Researcher: The target is a DUF3221 domain-containing protein from Longimicrobium sp., possibly just one domain of it. The site is a patch of strands and loops, and the binder is a nanobody, numbered sequentially along its chain.

Target: MNRMWILLAAALAAGCGMPSAATLPDEAPSIEGTIQQSSAILAGRRILVEATTPVAGREPAAYITVLPGADVLAGSGETVVRASADELVAGARVRVWFTGPVAESLPVQATAGPVLILR

Starting binder: QVQLVESGGGLVQAGGSLRLSCAASGLTGEVVLEGWFRQAPGKEREFVAAISSNGVTSYADSVKGRFTISRDNSKNTQYLQMNSLKPEDTAVYYCAADDPGAGSPDDPKFYWGQGTQVTVSS

Modeller: All structures and changes in binding here are computed, not measured. Initially, the nanobody gathers hydrophobic side chains around the target's I41 and L42, while CDR2 lies against the target's L67, P68 and T111.

Researcher: The first round makes S58F and F110R. In CDR2, S58 touches the target's L67 and hydrogen-bonds to its P68 backbone; in CDR3, F110 rests on the target's I41 and L42. True or false: these edits strengthen binding.

Modeller: False; predicted binding is much weaker, and no reliable complex emerges. Phenylalanine cannot make serine's hydrogen bond, but either edit could be responsible.

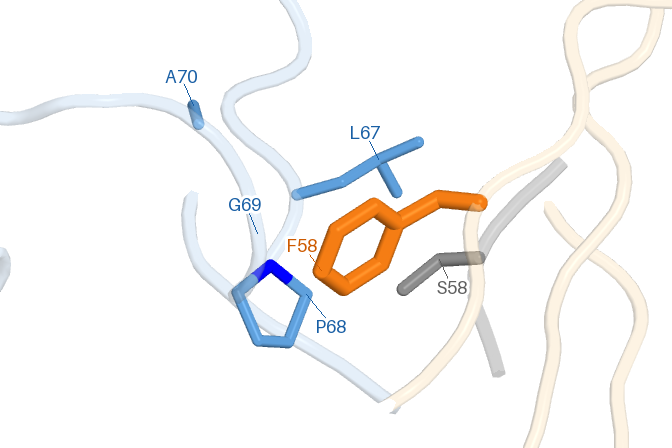
S58F near the target's L67 and P68, with the old side chain gray, the new one orange and target residues blue. Each close-up shows one of several predicted models, with close polar atoms joined by dashes; the description keeps to bonds found in a majority of the models.

Researcher: Next are L33I in CDR1 and A96L in CDR3. L33 contacts the target's I41, L42, A43 and L67, and A96 its L42. Are they favourable or unfavourable?

Modeller: Strongly unfavourable in the prediction, with the binder's placement uncertain. Leucine may be too large for the space alanine occupies beside L42.

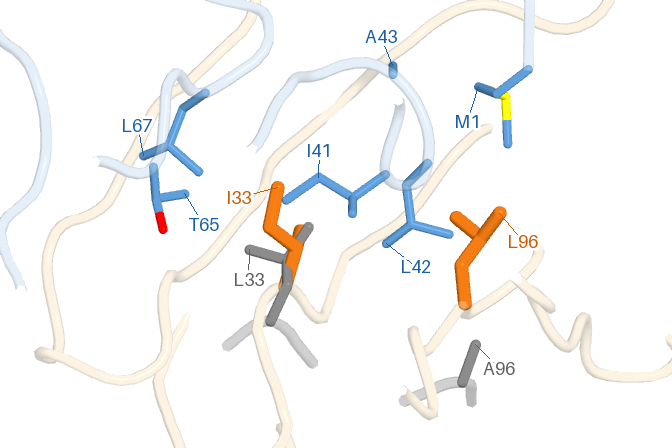
L33I and A96L with the target's I41, L42, A43 and L67.

Researcher: S52, in CDR2, hydrogen-bonds to the target's T111, while D106, in CDR3, has no lasting contact. Do S52T and D106V impair binding?

Modeller: No, predicted binding improves greatly, and both are kept. T52 trades the hydrogen bond for contact with L67. V106 settles against the target's Q37, S38, R46 and Y63, and its neighbours P105 and D107 reach the target's Y63 and S39. An uncharged side chain probably buries more easily there, though the edits share the credit.

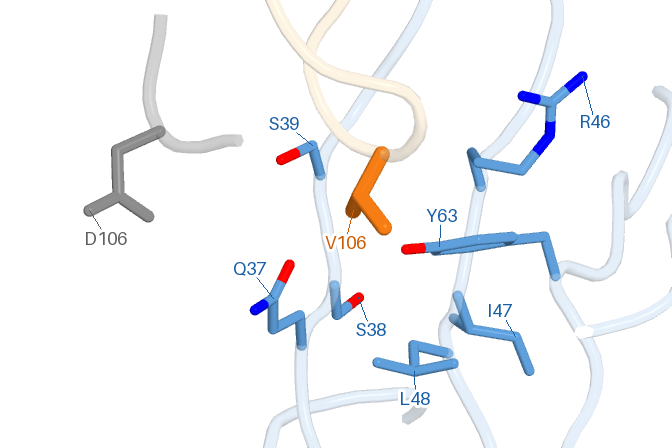
D106V near the target's Q37, R46 and Y63, with the old binder overlaid on the new pose.

Researcher: V56, in CDR2, lies against the target's L67, T99 and T111; P108, in CDR3, grazes its I41. True or false: V56S with P108F changes binding very little.

Modeller: False; modelled binding deteriorates sharply, leaving no dependable structure. Serine covers less surface, and phenylalanine adds bulk while freeing a constrained backbone. Either might matter.

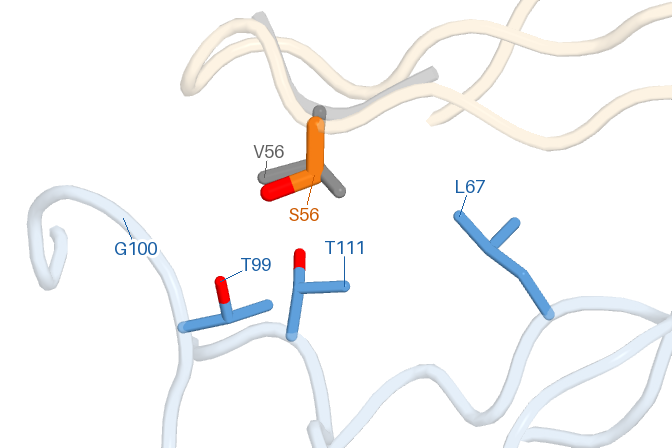
V56S beside the target's L67, T99 and T111.

Researcher: L33 now touches the target's I41, L42 and A43, and F110 the first two. True or false: L33I with F110V strengthens binding.

Modeller: False; binding is predicted to weaken. I33 contacts the target's T65 instead, and V110 reaches only L42. Leaving I41 less covered may be the cost.

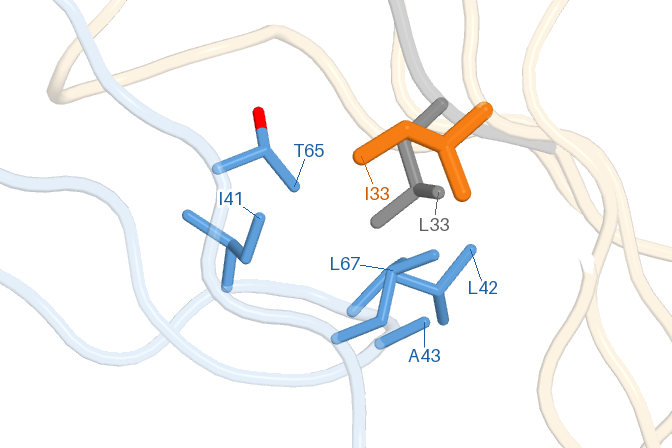
L33I with the target's I41, L42, A43 and T65.

Researcher: L33 still meets that same trio, and V56 the target's L67, T99 and T111. Are L33A and V56L favourable or unfavourable?

Modeller: Very unfavourable, as computed. A33 only brushes L42 and A43, and L56 retains just T111. The binder's S58 also loses its hydrogen bond, so the interface seems to loosen in several places.

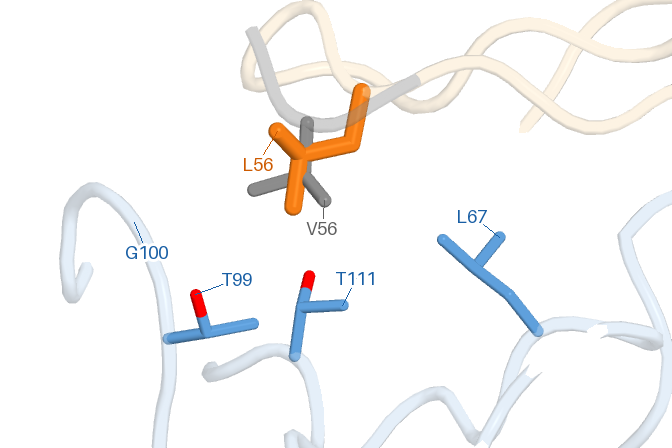
V56L beside the target's L67, T99 and T111.

Researcher: T52 leans on the target's L67, and A97, in CDR3, hardly reaches its L42. Do T52W and A97V impair binding?

Modeller: Yes, severely in the prediction, which finds no convincing arrangement. Tryptophan may not fit beside L67, although valine could also disturb the base of CDR3.

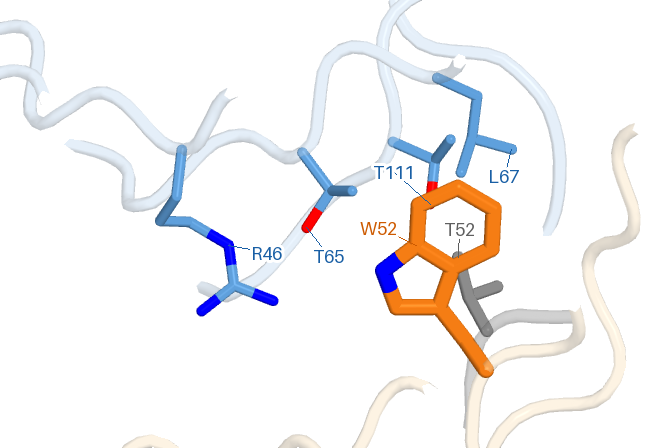
T52W near the target's L67 and T111, with the variant overlaid on the earlier pose.

Researcher: T57, in CDR2, skims the target's L67, as A97 does its L42. True or false: T57S with A97P changes binding very little.

Modeller: False; predicted binding falls steeply. S57 still skims L67, and P97 makes no consistent contact. Elsewhere, the binder's L33 loses I41 and its V56 loses L67. Proline may reshape CDR3, an indirect effect on the interface.

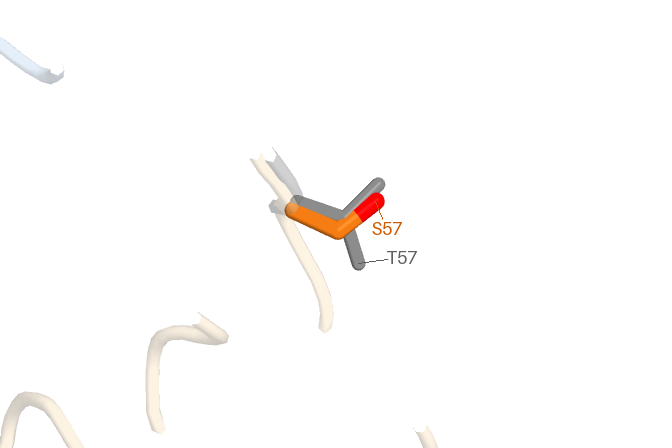
T57S, with no target residue close enough to draw.

Researcher: L33 covers the target's I41, L42 and A43. N54, in CDR2, touches the target's P101 and hydrogen-bonds to that residue's backbone and to T111. True or false: L33V with N54E strengthens binding.

Modeller: False; modelled binding gets weaker. V33 reaches only L42, and E54 touches P101 without either hydrogen bond. Valine is shorter and glutamate lacks asparagine's side-chain donor, so both may contribute.

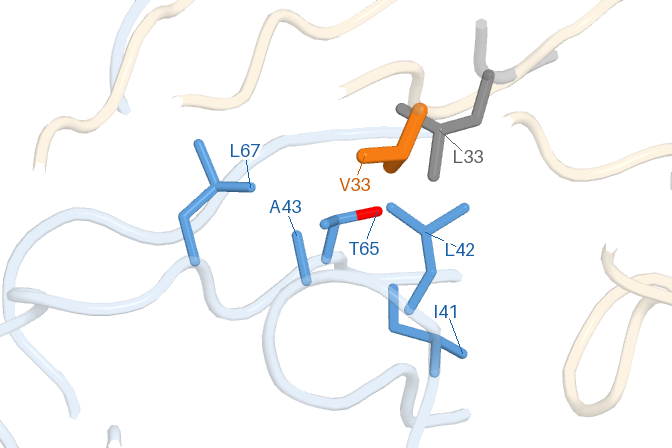
L33V with the target's I41, L42 and A43.

Researcher: F110 sits on the target's I41 and L42. Is F110K alone favourable or unfavourable?

Modeller: Favourable for predicted binding, so it joins the best design so far. K110 keeps both contacts, and the binder's D98 now presses against L42 and hydrogen-bonds to its backbone. Lysine's long hydrocarbon stem can probably cover these residues while its charge stays in water.

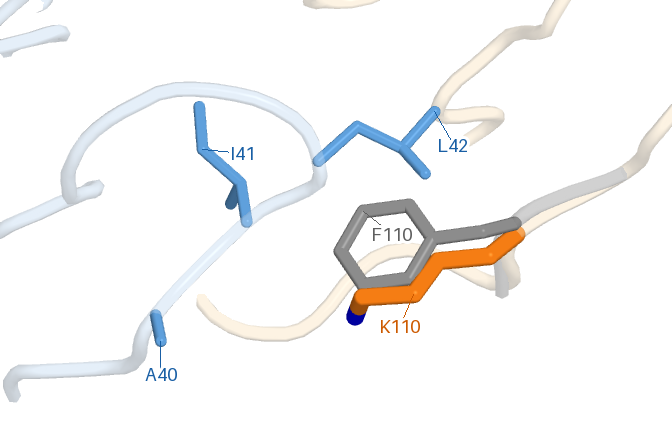
F110K beside the target's A40, I41 and L42.

Researcher: L33 now contacts the target's I41 and A43, and V56 its L67, T99 and T111. Do L33I and V56D impair binding?

Modeller: No, they improve predicted binding, and both carry forward. I33 keeps I41, while D56 touches and hydrogen-bonds to T111, whose hydroxyl suits a carboxylate. The binder's D98 adds a bond to the target's A43 backbone, and its V31 and P100 reach the target's Q109 and R46, though some packing elsewhere goes. L33I appeared in two losing pairs, so aspartate may be the driver, but nothing isolates it.

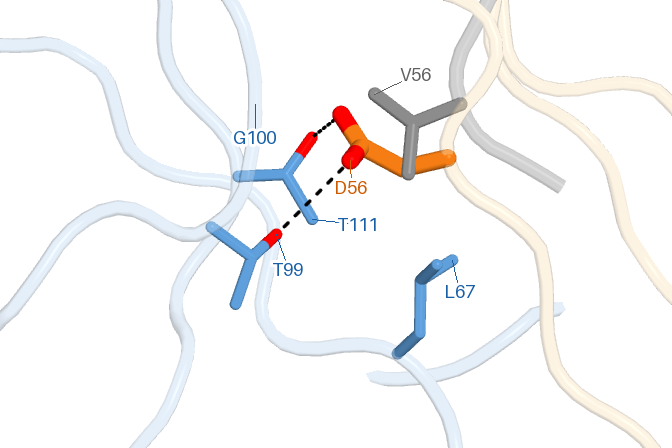
V56D beside the target's L67, T99 and T111.

Researcher: In CDR3, P108 now rests against the target's I41, and Y111 only just meets its L42. True or false: P108S with Y111F changes binding very little.

Modeller: False; computed binding deteriorates greatly. S108 still touches I41, and F111 has no regular contact. The binder's N54 and D98 lose hydrogen bonds to the P101 and A43 backbones. Perhaps proline's rigidity helps position the loop.

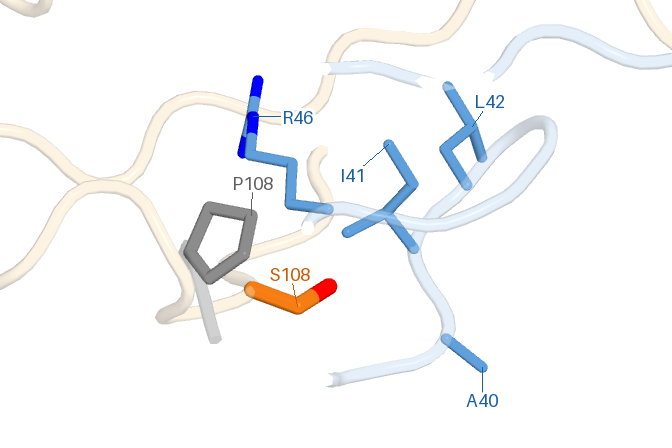
P108S near the target's I41, L42 and R46.

Researcher: I33 touches the target's I41, and A50, in CDR2, grazes its A43 and L67. True or false: I33L with A50Q strengthens binding.

Modeller: False; predicted binding is far weaker. L33 keeps I41, and Q50 hydrogen-bonds to the A43 backbone. However, the binder's F47 loses P68, T52 loses L67, and N54 loses its bond to P101. Leucine served in earlier designs, so I suspect the larger glutamine displaces CDR2.

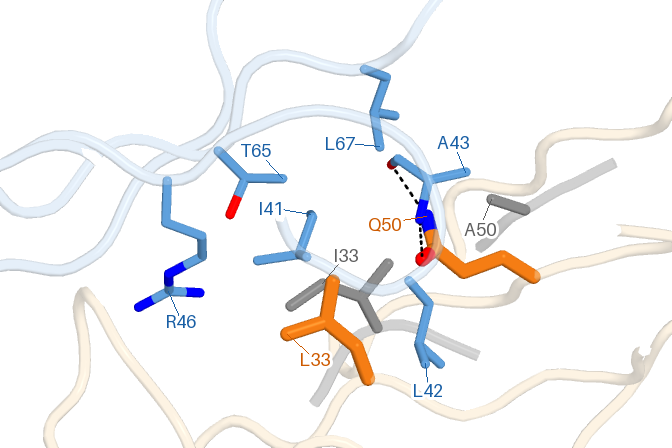
I33L and A50Q with the target's I41, A43 and L67.

Researcher: V106 nestles against the target's Q37, R46 and Y63. Is V106R favourable or unfavourable?

Modeller: Highly unfavourable in the model. R106 gives up all three and merely brushes S39, which the binder's D107 no longer contacts. A long, positive side chain probably fits poorly beside the target's own R46.

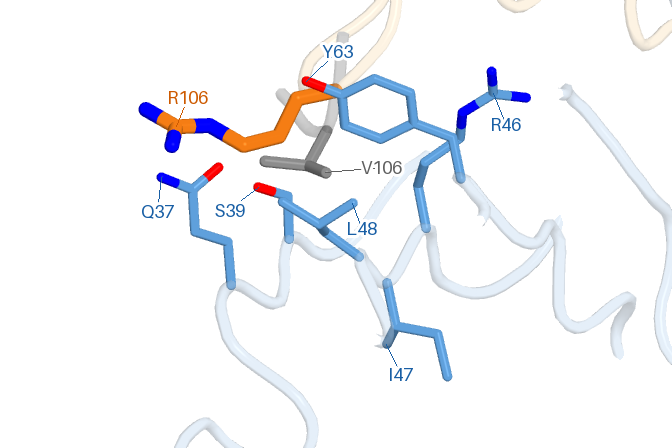
V106R near the target's Q37, S39, R46 and Y63.

Researcher: S58 touches the target's L67 and P68, bonding to the P68 backbone. D98 touches its I41 and L42, bonding to the L42 and A43 backbones. Do S58L and D98L impair binding?

Modeller: Yes, predicted binding is badly impaired, with no trustworthy complex. Leucine side chains cannot hydrogen-bond, so burying them here may leave target backbone groups without partners.

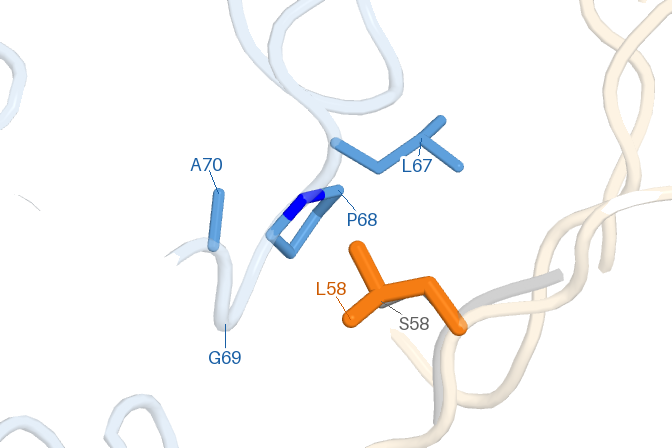
S58L near the target's L67 and P68, with the variant overlaid on the earlier pose.

Researcher: S58 still holds the target's L67 and P68, and V106 its Q37, R46 and Y63. True or false: S58T with V106L changes binding very little.

Modeller: False; predicted binding drops heavily. T58 preserves serine's contacts, and L106 adds the target's I47 and L48, plus a backbone hydrogen bond to S39. Yet the binder's I33 loses I41 and D107 loses S39. Extra bulk may shift the fit, but the contacts do not explain so large a drop.

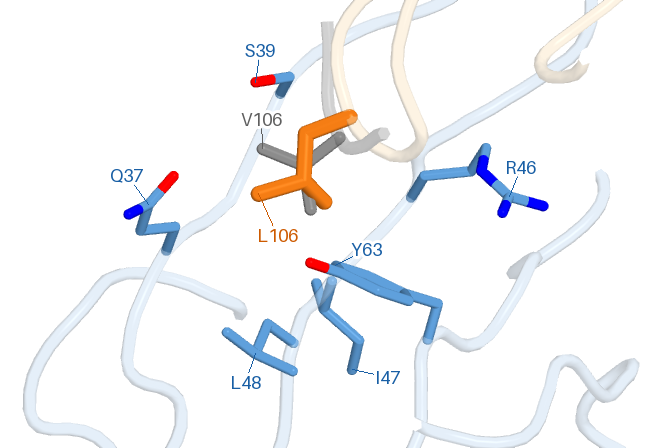
V106L with the target's S39, R46, I47, L48 and Y63.

Researcher: P105, in CDR3, touches the target's Y63 and hydrogen-bonds through its backbone to the target's R46. True or false: P105E strengthens binding.

Modeller: False; binding is expected to weaken. E105 keeps both contacts and adds a salt bridge to R46 and a hydrogen bond to the target's Q109. However, the binder's V31 loses Q109, D98 loses I41, and N54 loses its bond to P101. The new polar links may not repay the loss of proline's rigidity.

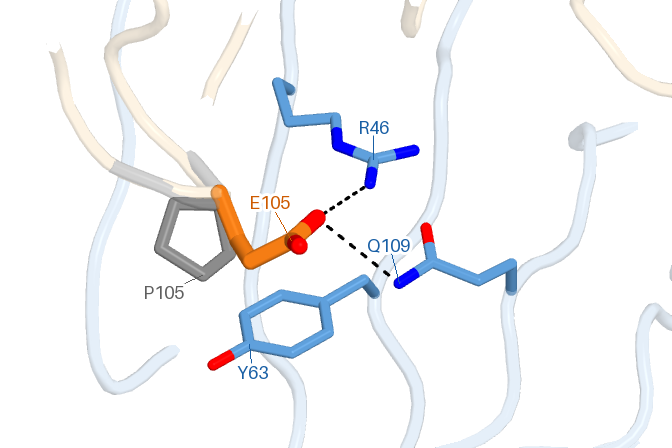
P105E with the target's R46, Y63 and Q109.

Researcher: Which design is best overall?

Modeller: The one carrying L33I, S52T, V56D, D106V and F110K. Its modelled interface is confident, and its predicted binding is far better than at the start.

Final binder: QVQLVESGGGLVQAGGSLRLSCAASGLTGEVVIEGWFRQAPGKEREFVAAITSNGDTSYADSVKGRFTISRDNSKNTQYLQMNSLKPEDTAVYYCAADDPGAGSPVDPKKYWGQGTQVTVSS

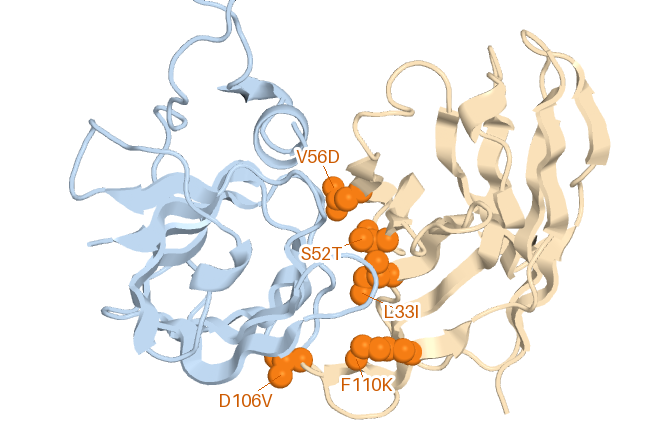
The final complex, with the target pale blue, the binder pale orange and changed side chains as orange spheres.

Researcher: What does this target want from a binder?

Modeller: The predictions favour covering the target's I41 and L42 with the binder's I33, F37, P108, W112 and the stem of K110, while D98 bonds to the target's backbone. Against the target's Q37, R46 and Y63, they favour compact, nonpolar V106 beside rigid P105. In CDR2, they favour small or polar residues: T52 against L67, with N54, D56 and S58 hydrogen-bonding to the target's P101, T111 and P68.

They disfavour arginine at binder position 106 and glutamate at 105. On the less certain evidence of paired edits, they also argue against bulk at 50, 52, 58, 96 and 106, shrinking 33, proline at 97, and replacing P108 or D98. Added contacts are no guarantee of better predicted binding when existing ones slip elsewhere.